# Interface mutations in a minibinder against a bacterial acyl-CoA thioesterase

Target, acyl-CoA thioesterase: MAGYFQGCHTVVVIPLAWGEMDAFQHLNNIIYFRYFETARIAFFEKMKMTKKGLPHGVGPILASTGCRFKAPLAYPDTLYVGVRVLEIGADRFKLEHLVVSEKLQKVAAVGEVVVVSYDYSAQAKTGLPESWRRCLEKAKH

Starting minibinder, 68 residues: RQGERIRDIRESPPFGSEVWIDLDINRLVGIYAVPSRVEYRTPEGTTIFLLTDDEADMVFRLLYGDVR

The site centred on a target strand, from Ala63 to Phe69, which paired with the binder's first strand through backbone hydrogen bonds. The binder's helices met a target helix bearing Asn29, Ile30 and Phe33, while binder residues 25 to 33 reached target Ile61, Tyr118 and Tyr120.

All structures, and all effects on binding, were computed rather than measured. Each design carried one binder mutation and was compared with the baseline, the best design up to that point.

## Ile9 to Val

Ile9, in the binder's first helix, made a backbone hydrogen bond to target Asn29. The valine design scored far below the baseline and was set aside. Val9, one carbon smaller, kept that bond and packed against target Ile30, so the contacts did not explain the drop.

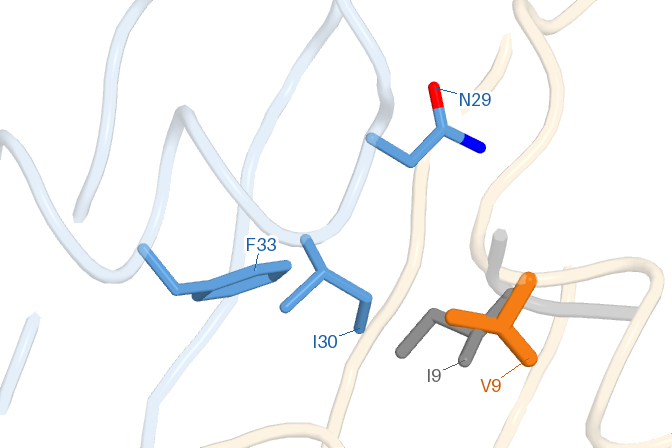
Ile9 to Val, with the old side chain in gray, the new one in orange, and target Asn29, Ile30 and Phe33 in blue. In every panel, a dashed line is a polar contact in that particular model; the text counts only contacts that most of the models share.

## Glu18 to Gln

Glu18, on the first strand, lay against target Arg68. Predicted affinity was much lower with glutamine, and Glu18 stayed. The mutation removed a negative charge beside an arginine, but the complex could not be modelled reliably, leaving the cause uncertain.

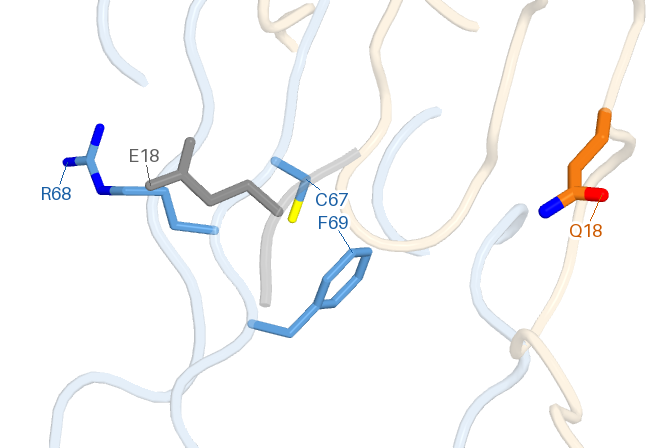
Glu18 to Gln, laid onto the earlier design's pose, with target Cys67, Arg68 and Phe69.

## Phe15 to Pro

Phe15, in the loop before the first strand, touched target Phe69, Lys70, Ala71 and Pro72. This design ranked higher and became the baseline. Pro15 touched only Lys70, but hydrogen bonds appeared from binder Ile9 to target Ile30 and from binder Ser12 to target Leu27. Binder Leu28 also reached target Ile61, while binder Trp20 left target Thr65. Proline restricts the backbone and may have set the loop in a shape that seated its neighbours better.

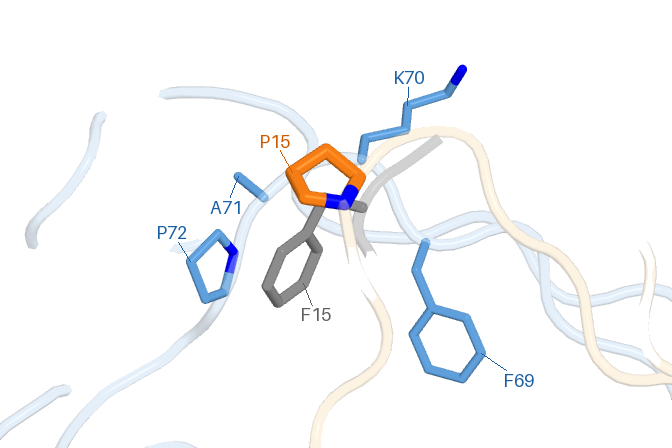
Phe15 to Pro beside target Phe69, Lys70, Ala71 and Pro72.

## Ser17 to Tyr

Ser17, on the first strand, shared a backbone hydrogen bond with target Phe69. Tyrosine was predicted to be strongly deleterious and was not kept. No dependable binding arrangement emerged; one possibility is that the large ring crowded the strand pairing.

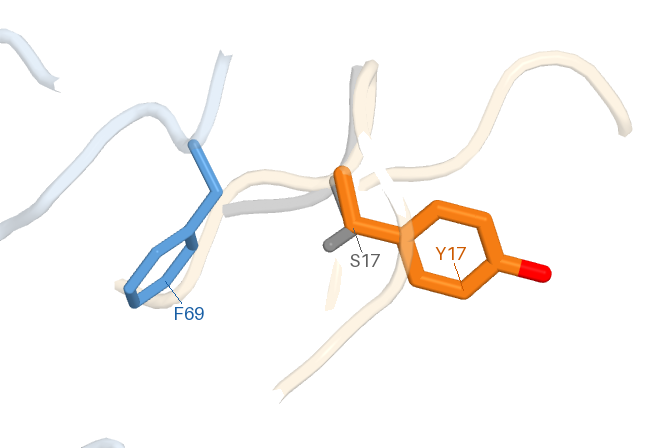
Ser17 to Tyr beside target Phe69.

## Ser12 to His

The loop residue Ser12 hydrogen-bonded to target Asp22 and the Leu27 backbone, and touched target His26. Histidine scored about level with the baseline, so serine remained. His12 kept the backbone bond to Asp22, bonded to target Tyr32, and packed against target His26, Tyr32, Phe69 and Pro72. Binder Arg10 gained a backbone bond to target Asn29. These gains may have merely offset the loss of serine's side-chain bonds.

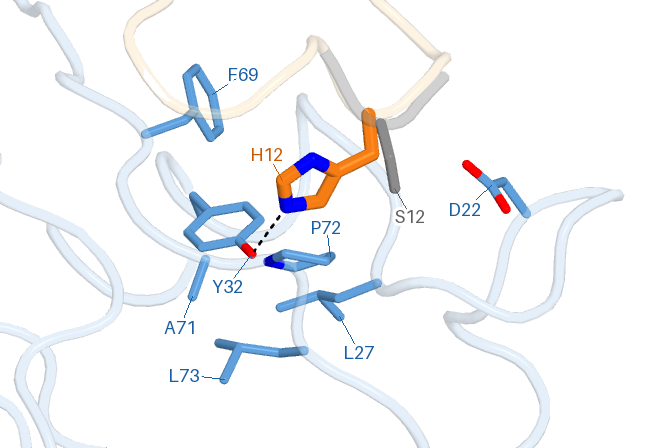
Ser12 to His among target Asp22, Leu27, Tyr32, Phe69 and Pro72.

## Tyr64 to Glu

Tyr64, in the second helix, only grazed target Glu37 and Leu62. The mutation was predicted to be neutral and was not adopted. Glu64 made marginal contact with target Arg34, while binder Ser12 lost its bond to target Leu27 and binder Leu28 left target Ile61. Position 64 was probably too peripheral for its charge to matter much.

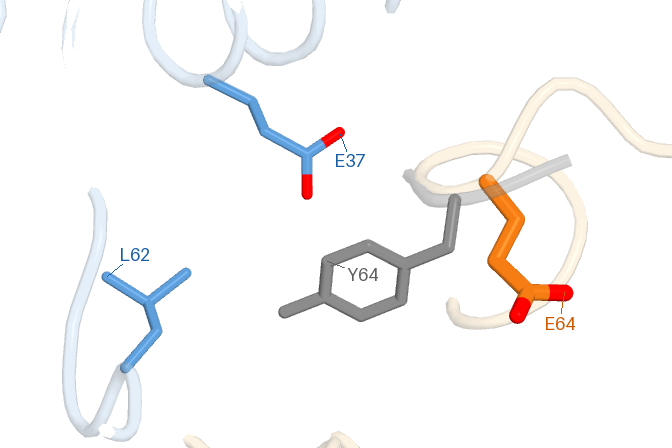
Tyr64 to Glu near target Glu37 and Leu62.

## Trp20 to Arg

On the first strand, Trp20 rested against target Gly66 and Glu112. Predicted affinity was essentially unchanged with arginine, and the baseline stood. Arg20 touched only Gly66 and formed no salt bridge to Glu112, suggesting that the tryptophan's extra contact was dispensable.

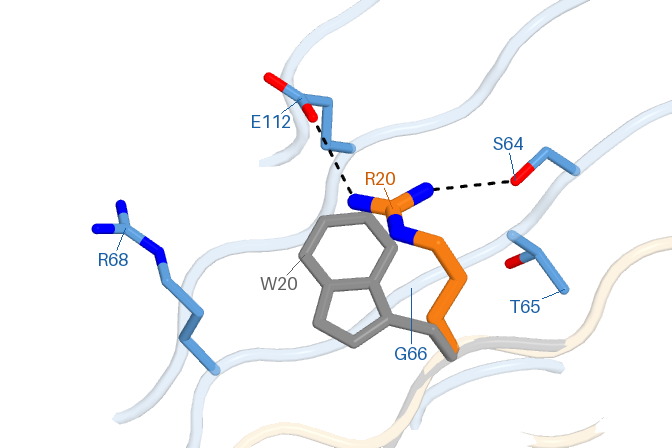
Trp20 to Arg near target Thr65, Gly66, Arg68 and Glu112.

## Ile31 to Leu

Ile31, in a loop, packed against target Tyr120 and hydrogen-bonded to it through the backbone. The design ranked alongside the baseline without replacing it. Leu31 preserved both interactions, as might be expected of an equally large hydrophobic side chain.

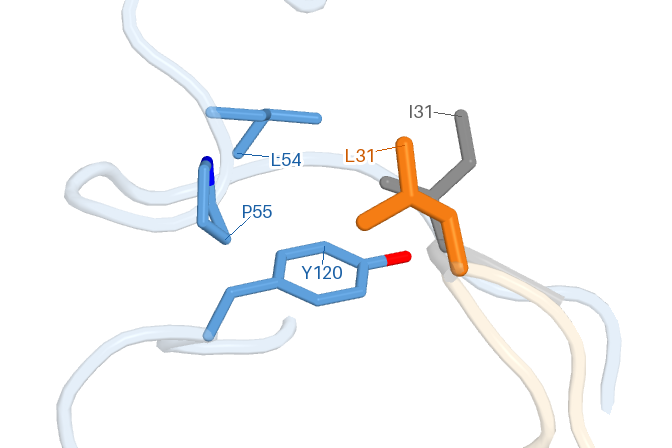
Ile31 to Leu with target Leu54, Pro55 and Tyr120.

## Leu23 to Phe

Leu23, on the first strand, paired its backbone with target Ala63 and touched target Leu62, Ala63 and Ser64. Phenylalanine scored about the same, and leucine was retained. Phe23 kept these contacts, and both it and binder Trp20 reached target Thr65, while binder Ser12 lost its bond to target Leu27. There seemed to be room for a ring but little reward for it.

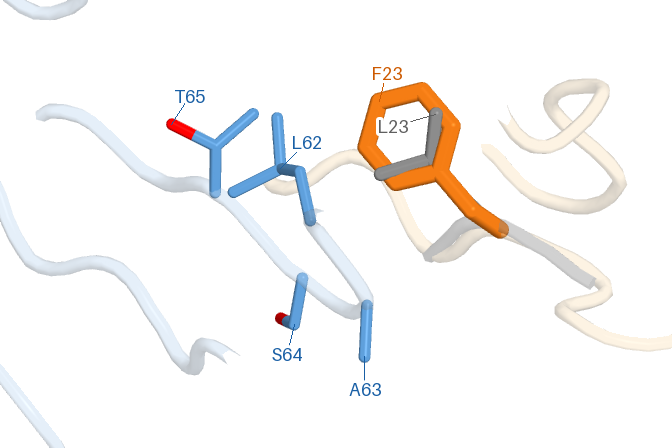
Leu23 to Phe along target Leu62, Ala63, Ser64 and Thr65.

## Arg10 to Tyr

Arg10, in the first helix, made a backbone hydrogen bond to target Asn28. Tyrosine was predicted to be neutral, leaving the baseline in place. Tyr10 kept that bond and added one to the backbone of target Asn29, while the bond from binder Ser12 to target Leu27 disappeared. Neither side chain packed against the target, which may explain the tie.

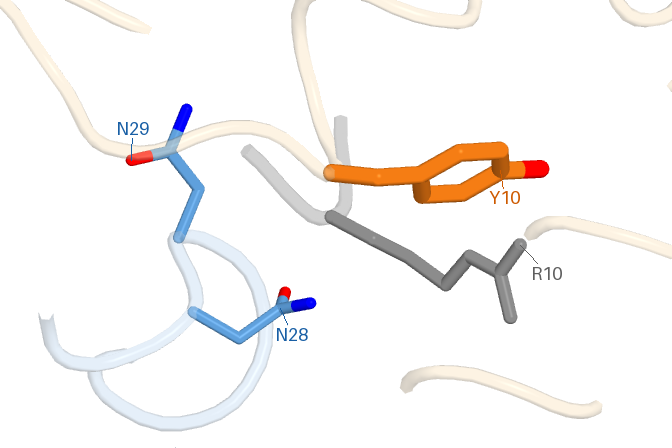
Arg10 to Tyr beside target Asn28 and Asn29.

## Ile25 to Tyr

Ile25, in the loop after the first strand, sat against target Ala63 and Tyr118, with a backbone hydrogen bond to the latter. The tyrosine design ranked far lower and was dropped. Its placement on the target was uncertain, though a space suited to isoleucine may not have admitted a longer, hydroxyl-bearing ring.

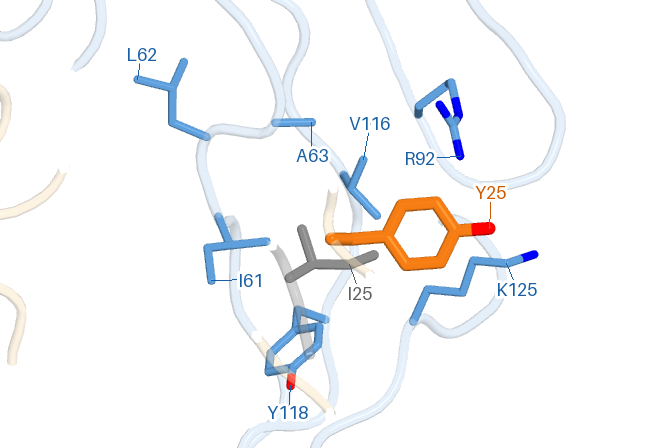
Ile25 to Tyr among target Ile61, Ala63, Val116, Tyr118 and Lys125.

## Arg10 to Leu

Arg10 still contacted the target only through its backbone bond to Asn28. Predicted affinity was higher with leucine, and this design became the baseline, carrying Pro15 with it. Leu10 packed against target Ile30 and formed a backbone bond with it. Binder Glu11 gained packing and a hydrogen bond with target Asn28, plus a backbone bond with target Asn29, while binder Ile9 gave up its contacts with Asn29 and Ile30. The aliphatic match between Leu10 and Ile30 probably favored this reseating of the helix.

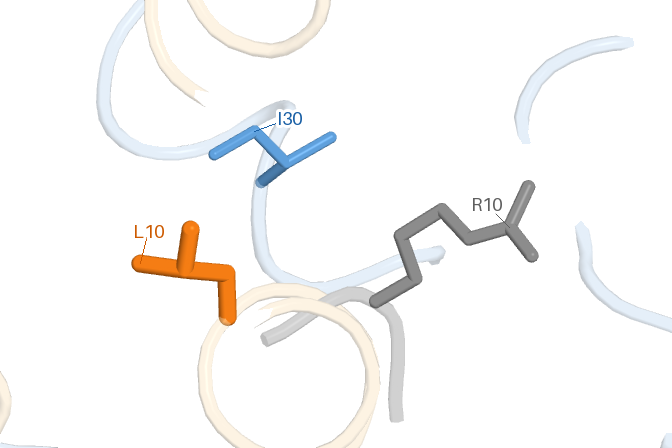
Arg10 to Leu beside target Ile30, with the old binder laid onto the new pose.

## Leu10 to Glu

Leu10 engaged target Ile30 through both side chain and backbone. Glutamate scored below the baseline, so leucine stayed. Glu10 merely brushed target Asn28 and Asn29. Binder Ile9 returned to Ile30 and binder Ser12 bonded to target Asp22, but binder Glu11 lost its Asn28 contacts. A carboxylate was presumably a poor partner for the nonpolar Ile30.

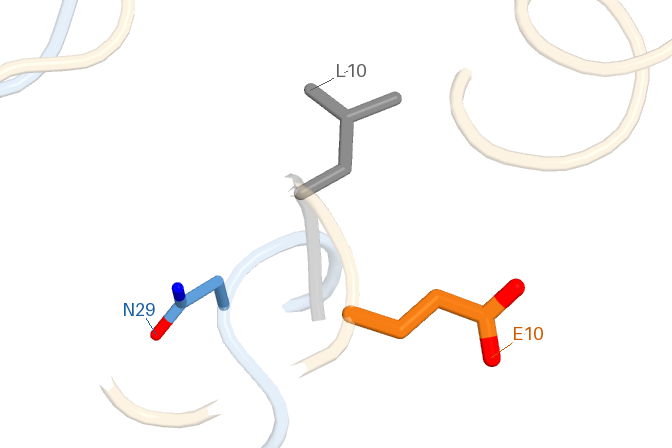
Leu10 to Glu near target Asn29, with the old binder laid onto the new pose.

## Leu23 to Phe

In the baseline containing Leu10, Leu23 touched target Leu62 and Ala63 and paired with the Ala63 backbone. Phenylalanine again left predicted affinity about level and was not taken forward. Phe23 added target Ser64 and Thr65, binder Asp22 bonded to Ser64, and binder Leu63 reached target Ile30. The contacts did not reveal why these additions brought no benefit.

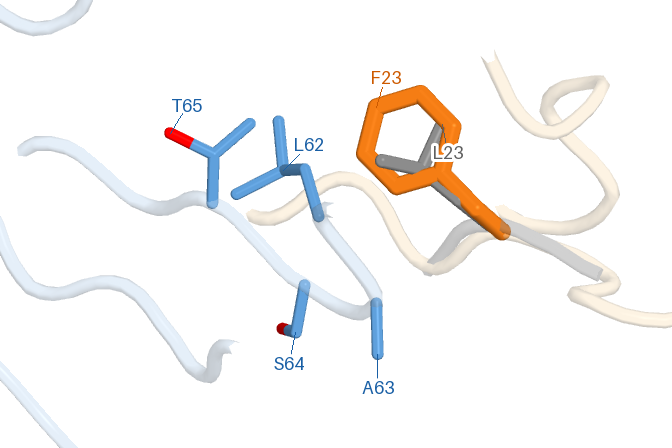
Leu23 to Phe with target Leu62, Ala63, Ser64 and Thr65.

## Pro13 to Thr

The loop residue Pro13 lay against target Asn29 and Phe69, with a backbone bond to Asn29. Threonine ranked about equally, and proline was kept. Thr13 lost only the packing against Asn29, while binder Leu63 gained contact with target Ile30. The proline ring appeared unnecessary at this point in the loop.

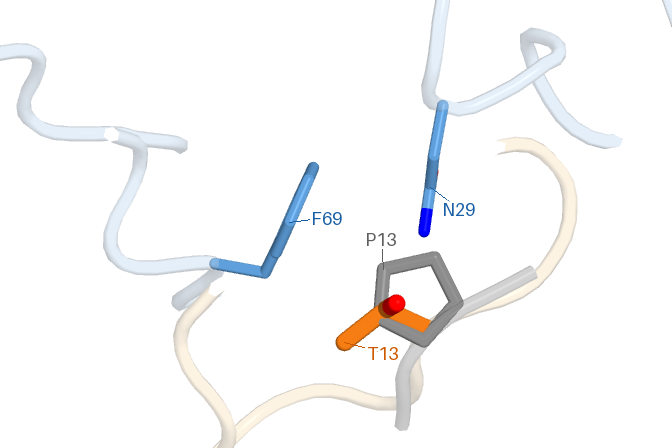
Pro13 to Thr near target Asn29 and Phe69.

## Ile31 to Leu

With Leu10 present, Ile31 still had its packing and backbone bond to target Tyr120. Leucine was once more predicted to be neutral, and the baseline held. This time Leu31 lost the bond but touched target Pro55 as well as Tyr120, possibly an even trade.

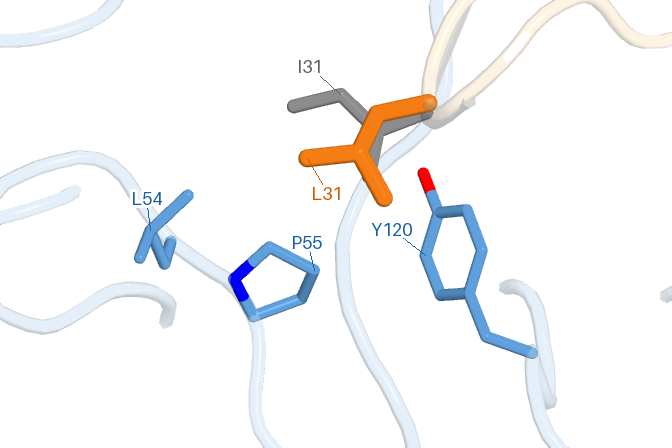
Ile31 to Leu near target Leu54, Pro55 and Tyr120.

## Ile31 to Met

The same Ile31, packed and bonded to target Tyr120, was replaced by unbranched methionine. The design scored on a par with the baseline and was not adopted. Met31 kept only the packing, suggesting that hydrophobic contact with Tyr120 sufficed without the hydrogen bond.

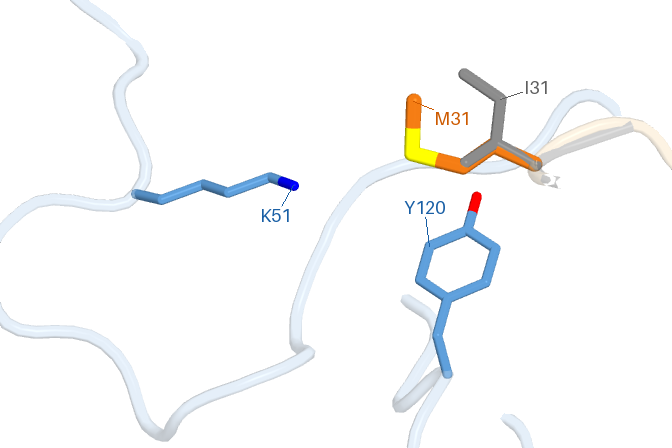
Ile31 to Met with target Lys51 and Tyr120.

## Glu18 to Gln

Glu18 still lay against target Arg68, now in a binder containing Leu10 and Pro15. Predicted affinity was about the same with glutamine, and Glu18 remained. Gln18 kept the Arg68 contact. Since this mutation had scored far lower in the starting design, its effect seemed to depend on the rest of the binder; perhaps a better-seated interface could spare the charge.

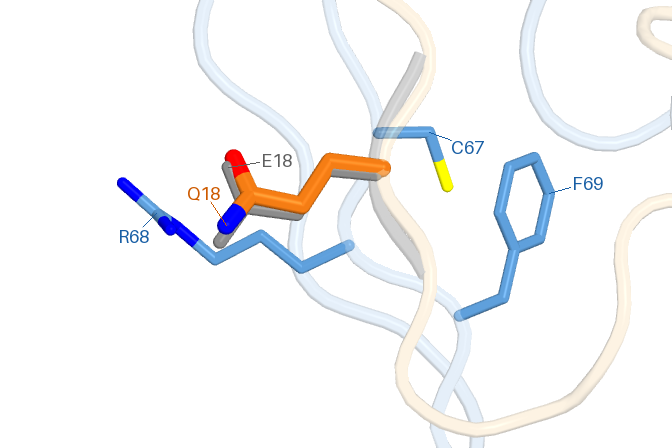
Glu18 to Gln beside target Cys67, Arg68 and Phe69.

## The final design and what the predictions favored

The best design combined Phe15 to Pro with Arg10 to Leu and ranked far above the start.

Final sequence: RQGERIRDILESPPPGSEVWIDLDINRLVGIYAVPSRVEYRTPEGTTIFLLTDDEADMVFRLLYGDVR

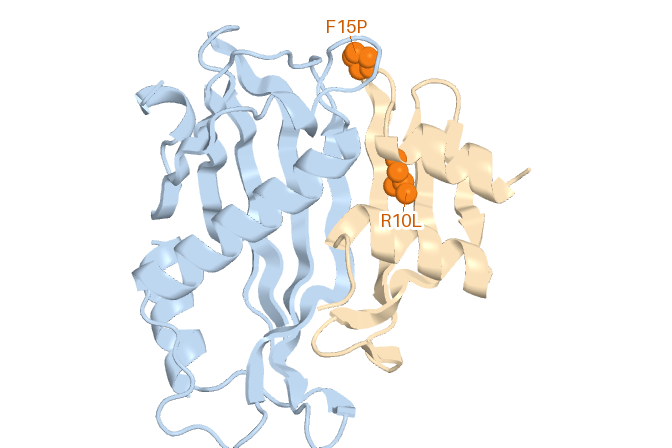
The final complex, with the target in pale blue, the binder in pale orange, and the mutated side chains Leu10 and Pro15 as orange spheres.

The modelled interface rested on strand pairing: binder Gly16, Ser17, Val19, Ile21 and Leu23 bonded to the backbones of target Phe69, Cys67, Thr65 and Ala63. Hydrophobic side chains surrounded this pairing. Binder Val19, Ile21 and Leu63 covered target Phe33, binder Leu10 and Leu62 met target Ile30, and binder Ile25, Leu28, Ile31 and Ala33 covered the target patch around Ile61, Tyr118 and Tyr120. Several of these were never mutated, so their importance was inferred from structure alone.

The predictions favored leucine at binder position 10 over the charged and aromatic residues tried, and proline at 15 despite its smaller footprint. They also favored keeping small Ser17 and aliphatic Ile25. Position 23 accepted leucine or phenylalanine, position 31 accepted isoleucine, leucine or methionine, and the mutations tried at 12, 13, 20 and 64 were predicted to be neutral.

The predictions argued against tyrosine at 17 or 25, glutamate at 10, and valine at 9, although the last was tried only in the starting design. Glutamate was the safer choice at 18, where glutamine was tolerated in only one of two backgrounds. Extra contacts alone did not reliably raise predicted affinity for this target.